Designing a minibinder against GemA

This site on the GemA protein mixes large aromatic side chains with flexible, positively charged ones. A binder has to cover nonpolar surface without stranding charges or backbone groups that would otherwise interact with water.

Target sequence: MRYTKPKLIQLIHIAKSQFSMDEVSYRAMLERLTGKTSTKQMTITELMKVQTEMENKGFKNTAKGRHSPATAKAKVKSNIAHKIRATWINMAKQGLVRDSSETALNAWVRGIANPILARQNKPLALNVAALDDKMASLVLERLKKWQARGEK

Starting binder, 64 residues: MSSSSSSSLLRAELERLEANFARNEREQKAAGKKYGLSGGFEEMLEEAIAEYRRYIEELRRRLQ

Folding the sequences together gives this model.
Amino acid sequence: MRYTKPKLIQLIHIAKSQFSMDEVSYRAMLERLTGKTSTKQMTITELMKVQTEMENKGFKNTAKGRHSPATAKAKVKSNIAHKIRATWINMAKQGLVRDSSETALNAWVRGIANPILARQNKPLALNVAALDDKMASLVLERLKKWQARGEK
Amino acid sequence: MSSSSSSSLLRAELERLEANFARNEREQKAAGKKYGLSGGFEEMLEEAIAEYRRYIEELRRRLQ
Repeated sequence: MRYTKPKLIQLIHIAKSQFSMDEVSYRAMLERLTGKTSTKQMTITELMKVQTEMENKGFKNTAKGRHSPATAKAKVKSNIAHKIRATWINMAKQGLVRDSSETALNAWVRGIANPILARQNKPLALNVAALDDKMASLVLERLKKWQARGEK
Repeated sequence: MSSSSSSSLLRAELERLEANFARNEREQKAAGKKYGLSGGFEEMLEEAIAEYRRYIEELRRRLQ
């Protein structure tokens, strides 16, 4: 077979797009098949398994495809994640952040963490609780720097 | 410089990162509109986008 790892990743992405698969369902499928939420972490054998599954099912991943035990079972990095949430709430009280909701925090966290995780070929984060200690520390440091800048 | 299969892998990686950047940029701009543009929120999003854009541009430069 002539498919390389990058080509398999490309084919999987195309299939995801063709089937209009939402991100949560897509990552749940990846985790169920391989134990990983990102194709970048996968071996060629694992990528072939994902591609075969998508082809075999014609992408009929139904309501069960929304099962996301990895994000629910992701070890909460509670100490640092708690500090991130506390800092976010404090910034909202200071008027630096308009919306203190968890949803807004998670959108910002994805914007900071996922570009870095993508560059490291690591699973993308859906929320602050999914960050490992190193990424959570980076996000917290970034947030505190912006908090200090915004207090001017 | 880049040649052979090593160059193909790096080009595919750049394509993946560029797709991720485009998706991230749209999501961040939508979040800014949805959750408000006052305080530091818009500034934080613009800085994050600019930093990622600079990284993508640097990677493109290495692959030329």

Every structure and outcome here comes from computation, and none from a binding experiment. Each variant is compared with the baseline, the best design so far. Substitutions are always in the binder, where a loop joins two helices.

What does E27→D + Q28→F do? In helix 1, E27 forms a salt bridge with target R110, while Q28 hydrogen-bonds to the backbone of target A107 and rests against G111.

Prediction: The modelled interface deteriorates, and the binder has no reliable placement. Phenylalanine cannot make glutamine's hydrogen bond, and aspartate has less reach than glutamate, but their effects are not separated.

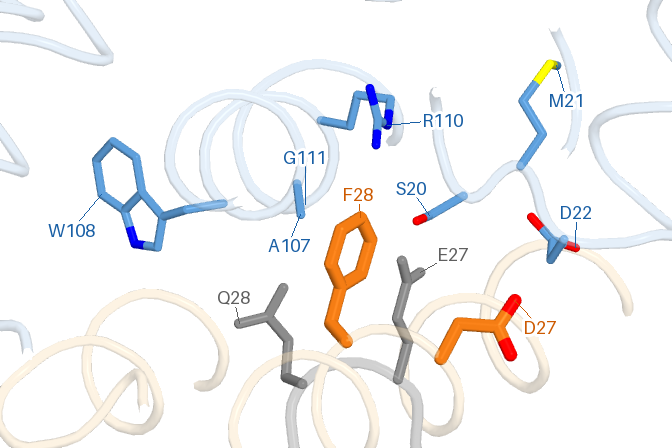
E27→D + Q28→F near target A107, R110 and G111, with old side chains gray, new ones orange and target residues blue. Only one of the repeated predictions is pictured each time, with dashes for its possible hydrogen bonds; only those that persist from model to model count as bonds in the text.

Helix 1 residue L9 has no consistent contact with the target. How does L9→S fare?

Prediction: Modelled affinity is about the same, and the baseline stays. Serine finds no steady partner either, suggesting that this position contributes little to the interface.

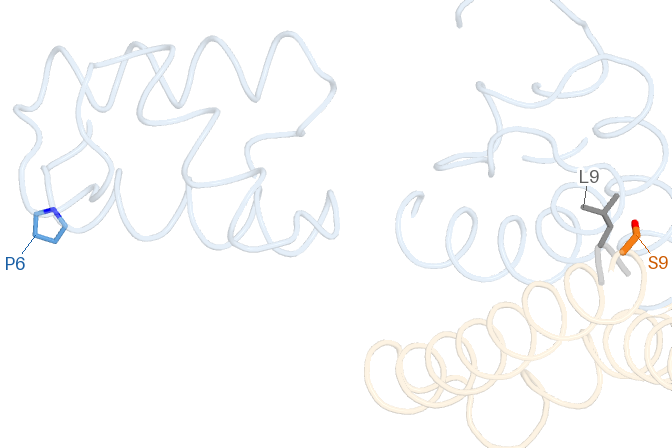
L9→S with target P6.

What follows from R16→G, where the helix 1 arginine hydrogen-bonds to the backbone of target A118?

Prediction: The variant is predicted to bind more weakly, in an uncertain orientation. Glycine removes the side-chain donor and may also loosen the helix.

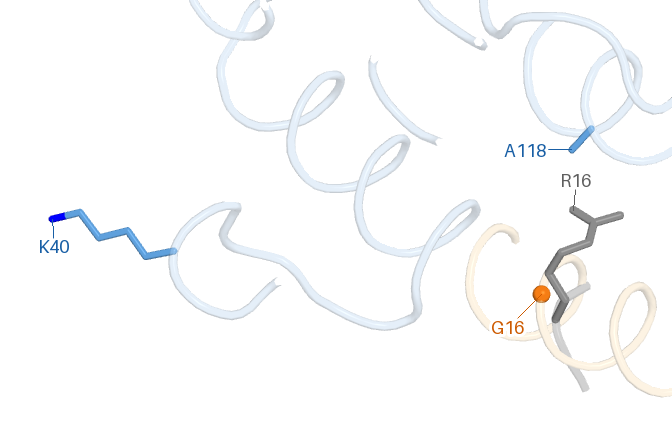
R16→G with target K40 and A118.

Loop residue L37 grazes target R98. In helix 2, F41 has no steady partner and E47 forms a salt bridge with target R149. What does L37→K + F41→H + E47→F do?

Prediction: Computed affinity decreases, and no dependable binding mode emerges. Adding a positive charge and removing a negative one plausibly suits this arginine-rich surface poorly, though F41→H may also contribute.

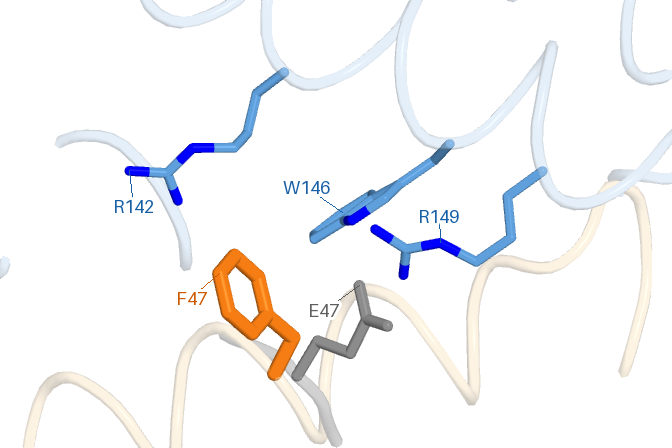
E47→F, laid onto the earlier design's pose, with target R142, W146 and R149.

Helix 1 residue N24 lies against target P115. What happens with N24→W?

Prediction: Expected affinity is lower, and the binder's position is unresolved. Aromatic rings often stack well on proline, but tryptophan may be too large for this space.

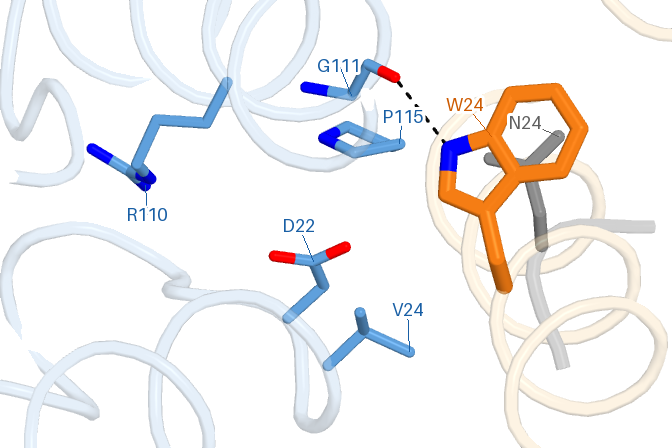
N24→W with target R110, G111 and P115.

How does L17→K + Y35→V + E43→W compare? In helix 1, L17 meets target A118 and Y35 covers target D99, T103 and A104. In helix 2, E43 brushes target R149.

Prediction: The modelled interface deteriorates, leaving no clear arrangement. Possible causes include a charge at a nonpolar contact, a lost ring and an acid removed near arginine.

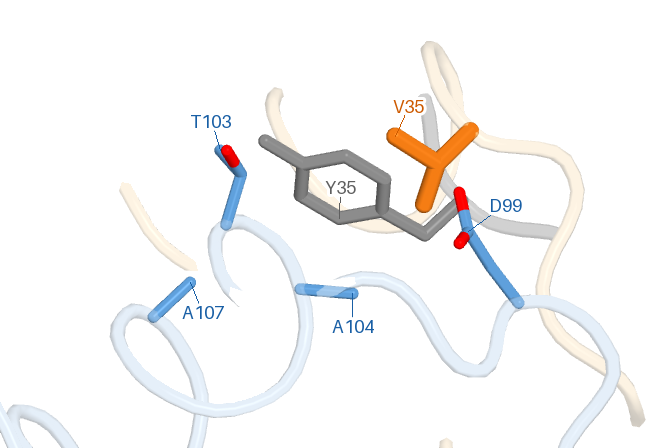
Y35→V, laid onto the earlier design's pose, with target D99, T103 and A104.

Binder E27 pairs with target R110, L37 skims target R98, and M44 in helix 2 leans on target W146. What does E27→D + L37→F + M44→H bring?

Prediction: The modelled interface improves greatly, and this variant becomes the baseline. The binder shifts, with F37 nestling among target W88, V97, W108 and W146. H44 lies against target W108 and hydrogen-bonds to it, while D27 has no steady partner. Binder N20 and F21 gain contact with target A118 and P115, respectively, and binder K34 gains a backbone hydrogen bond to target R98. Binder Y35 loses target T103. Filling an aromatic pocket probably helps, but this variant alone cannot apportion the credit.

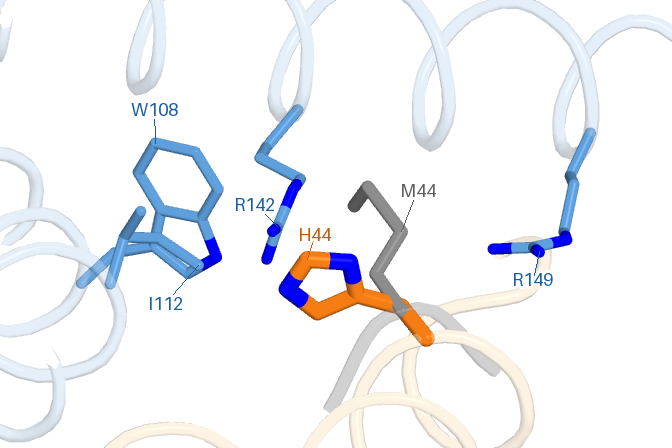
M44→H, with the old binder laid onto the new pose, beside target W108, I112 and R142.

Loop residue G36 now shares a backbone-to-backbone hydrogen bond with target R98. What is the effect of G36→P?

Prediction: Computed affinity decreases sharply, and the binder cannot be placed reliably. Proline lacks an amide hydrogen and restricts the backbone, either of which could disrupt this pairing.

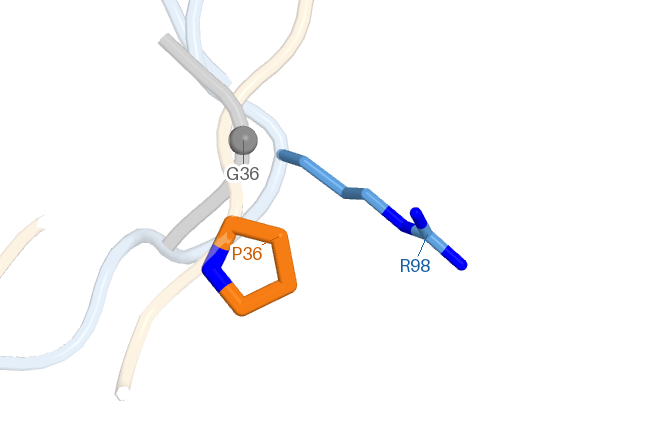
G36→P with target R98.

What about N24→Q + A31→Y + G36→F? N24 touches target G111 and P115 and hydrogen-bonds to the G111 backbone. A31, also in helix 1, grazes target A107, and G36 pairs with the backbone of target R98.

Prediction: This variant is predicted to bind much more weakly, with no settled orientation. Every substitution adds bulk close to the target, so crowding is plausible, although no single culprit is isolated.

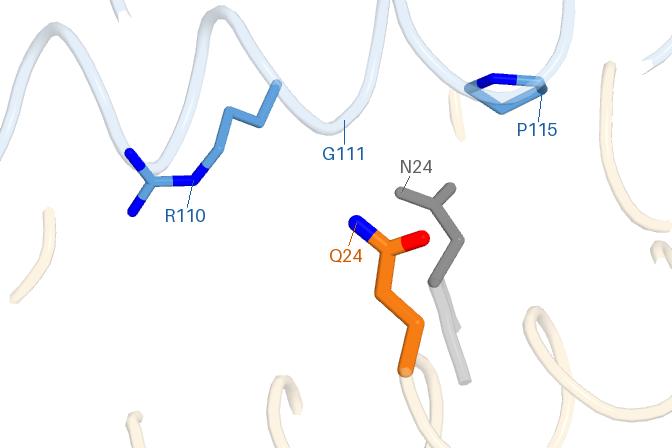
N24→Q, laid onto the earlier design's pose, with target R110, G111 and P115.

Loop residue G40 lightly contacts target W146 and R149, while H44 rests on and hydrogen-bonds to target W108. How does G40→E + H44→D fare?

Prediction: The modelled interface deteriorates severely and becomes ill-defined, even though acids might seem to suit a basic site. Losing the histidine ring, glycine's compactness or both may outweigh any attraction.

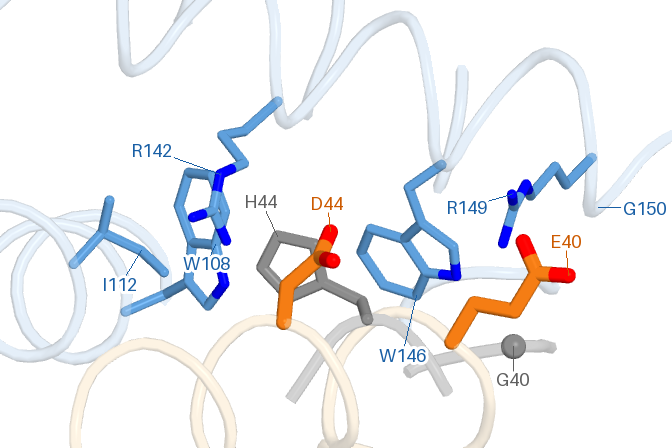
G40→E + H44→D with target W108, R142, W146 and R149.

What does G40→A do alone, at that same glancing contact with target W146 and R149?

Prediction: Expected affinity is much lower, and no trustworthy placement emerges. Alanine adds only a methyl group, which suggests that the loop needs either glycine's small size or its unusual backbone angles.

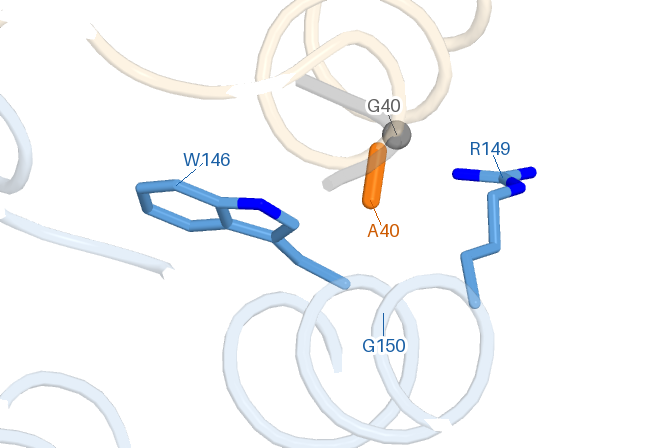
G40→A, laid onto the earlier design's pose, with target W146, R149 and G150.

At the end of helix 1, Y35 pairs its backbone with those of target R98 and D99 and lies against D99 and A104. What happens with Y35→F?

Prediction: Modelled affinity is essentially unchanged, so the baseline keeps tyrosine. F35 retains those contacts and also meets target A107, while binder E43 loses target R149. The hydroxyl appears dispensable.

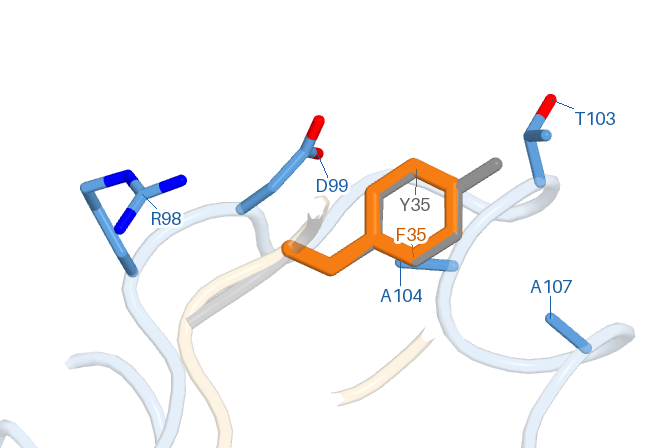
Y35→F with target R98, D99, A104 and A107.

Loop residue F37 sits among target W88, V97, W108 and W146. What follows when F37→L restores the starting residue?

Prediction: The variant is predicted to bind far more weakly, without a well-defined position. This isolates F37 as important to the baseline. Leucine is also nonpolar, so the pocket probably favors the ring's larger, flatter surface.

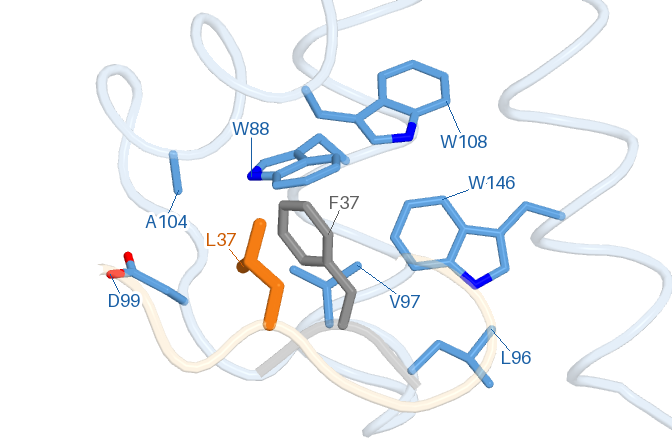
F37→L with target W88, V97, W108 and W146.

How does G39→Q compare, given that this loop glycine makes a backbone-to-backbone hydrogen bond with target G150?

Prediction: Computed affinity decreases steeply, and the arrangement is uncertain. Glutamine has the same backbone groups, so its side chain may crowd the target or disfavor the loop's shape.

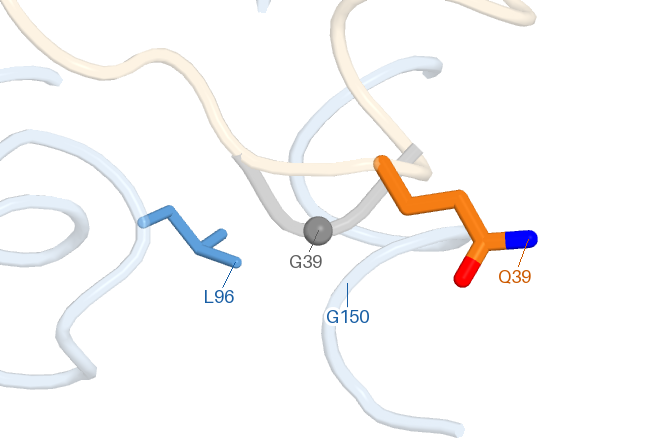
G39→Q, laid onto the earlier design's pose, with target L96 and G150.

Helix 1 residue N20 touches target A118, whereas I49 in helix 2 has no lasting target contact. What does N20→H + I49→V do?

Prediction: Modelled affinity increases, and both substitutions enter the baseline. H20 spreads across target N114, A118 and L124, while V49 still lacks a partner. The ring's broader contact is the likelier explanation, though neither change is tested alone.

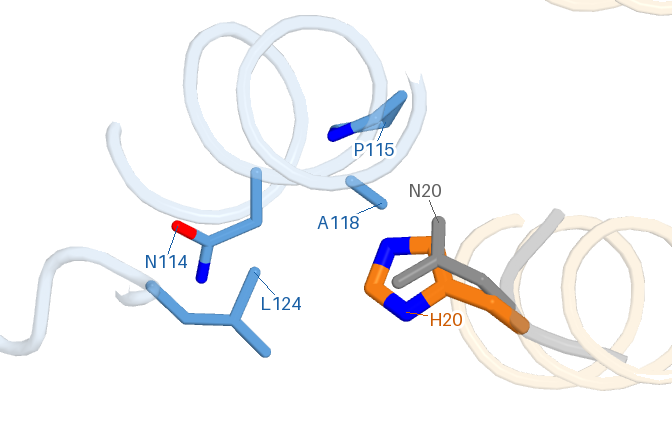
N20→H with target N114, A118 and L124.

Helix 2 residue A48 makes no consistent target contact. What is the effect of A48→N?

Prediction: The variant is predicted to bind more tightly and becomes the baseline. N48 hydrogen-bonds to target R142, and binder H44 gains contact with target W146. The amide probably offers the arginine an acceptor that alanine cannot supply.

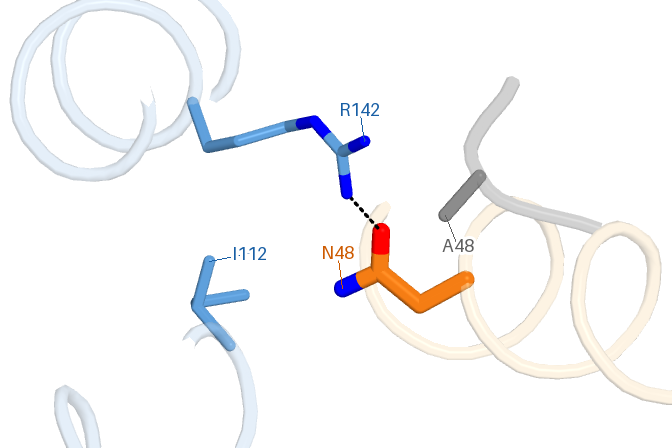
A48→N with target I112 and R142.

Binder L17 lies against target A118 and R119, and binder E47 forms salt bridges with target K145 and R149. How does L17→M + E47→Y fare?

Prediction: Expected affinity is lower, and the baseline stands. M17 keeps leucine's partners, but Y47 has no steady contact. The lost salt bridges are the likelier cause, although a cost from methionine cannot be excluded.

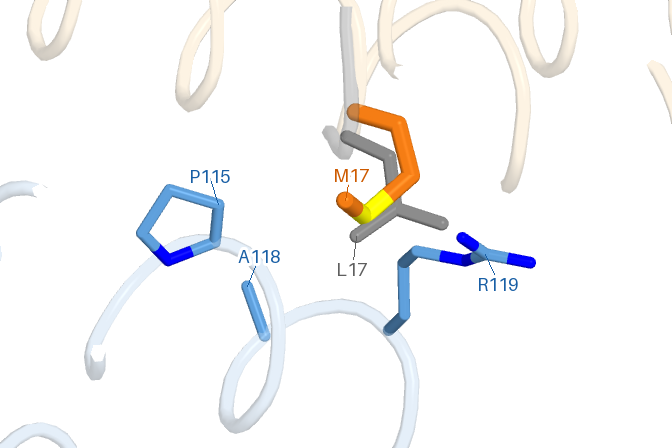
L17→M with target P115, A118 and R119.

The best design overall carries N20→H + E27→D + L37→F + M44→H + A48→N + I49→V, and its predicted affinity is much higher than that of the start.

Final sequence: MSSSSSSSLLRAELERLEAHFARNERDQKAAGKKYGFSGGFEEHLEENVAEYRRYIEELRRRLQ

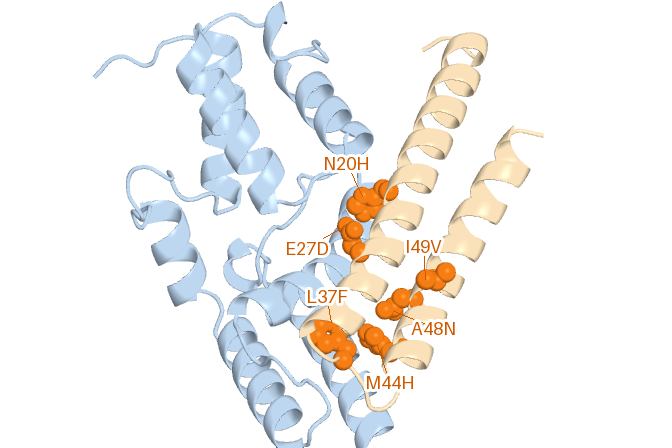
The final complex, with the target pale blue, the binder pale orange and side chains that differ from the start as orange spheres.

The predictions favor an aromatic anchor at binder position 37, set among target W88, V97, W108 and W146. Around it, binder residues 34 to 36, 38 and 39 make backbone hydrogen bonds to the target. Glycine is preferred at 36, 39 and 40, while tyrosine and phenylalanine serve about equally at 35.

In helix 1, the favored design keeps nonpolar L17 and F21 against the target and uses R16, H20, N24 and Q28 to hydrogen-bond to its backbone. In helix 2, it places histidine at 44 beside the target's tryptophans, an acceptor at 48 facing target R142, and acids at 47 and 51 opposite the basic side chains. The predictions argue against enlarging the loop glycines, exchanging the anchor for leucine, removing the arginine at 16 or placing tryptophan at 24. Less directly, they also disfavor aromatic replacements for the polar residues at 28 and 47.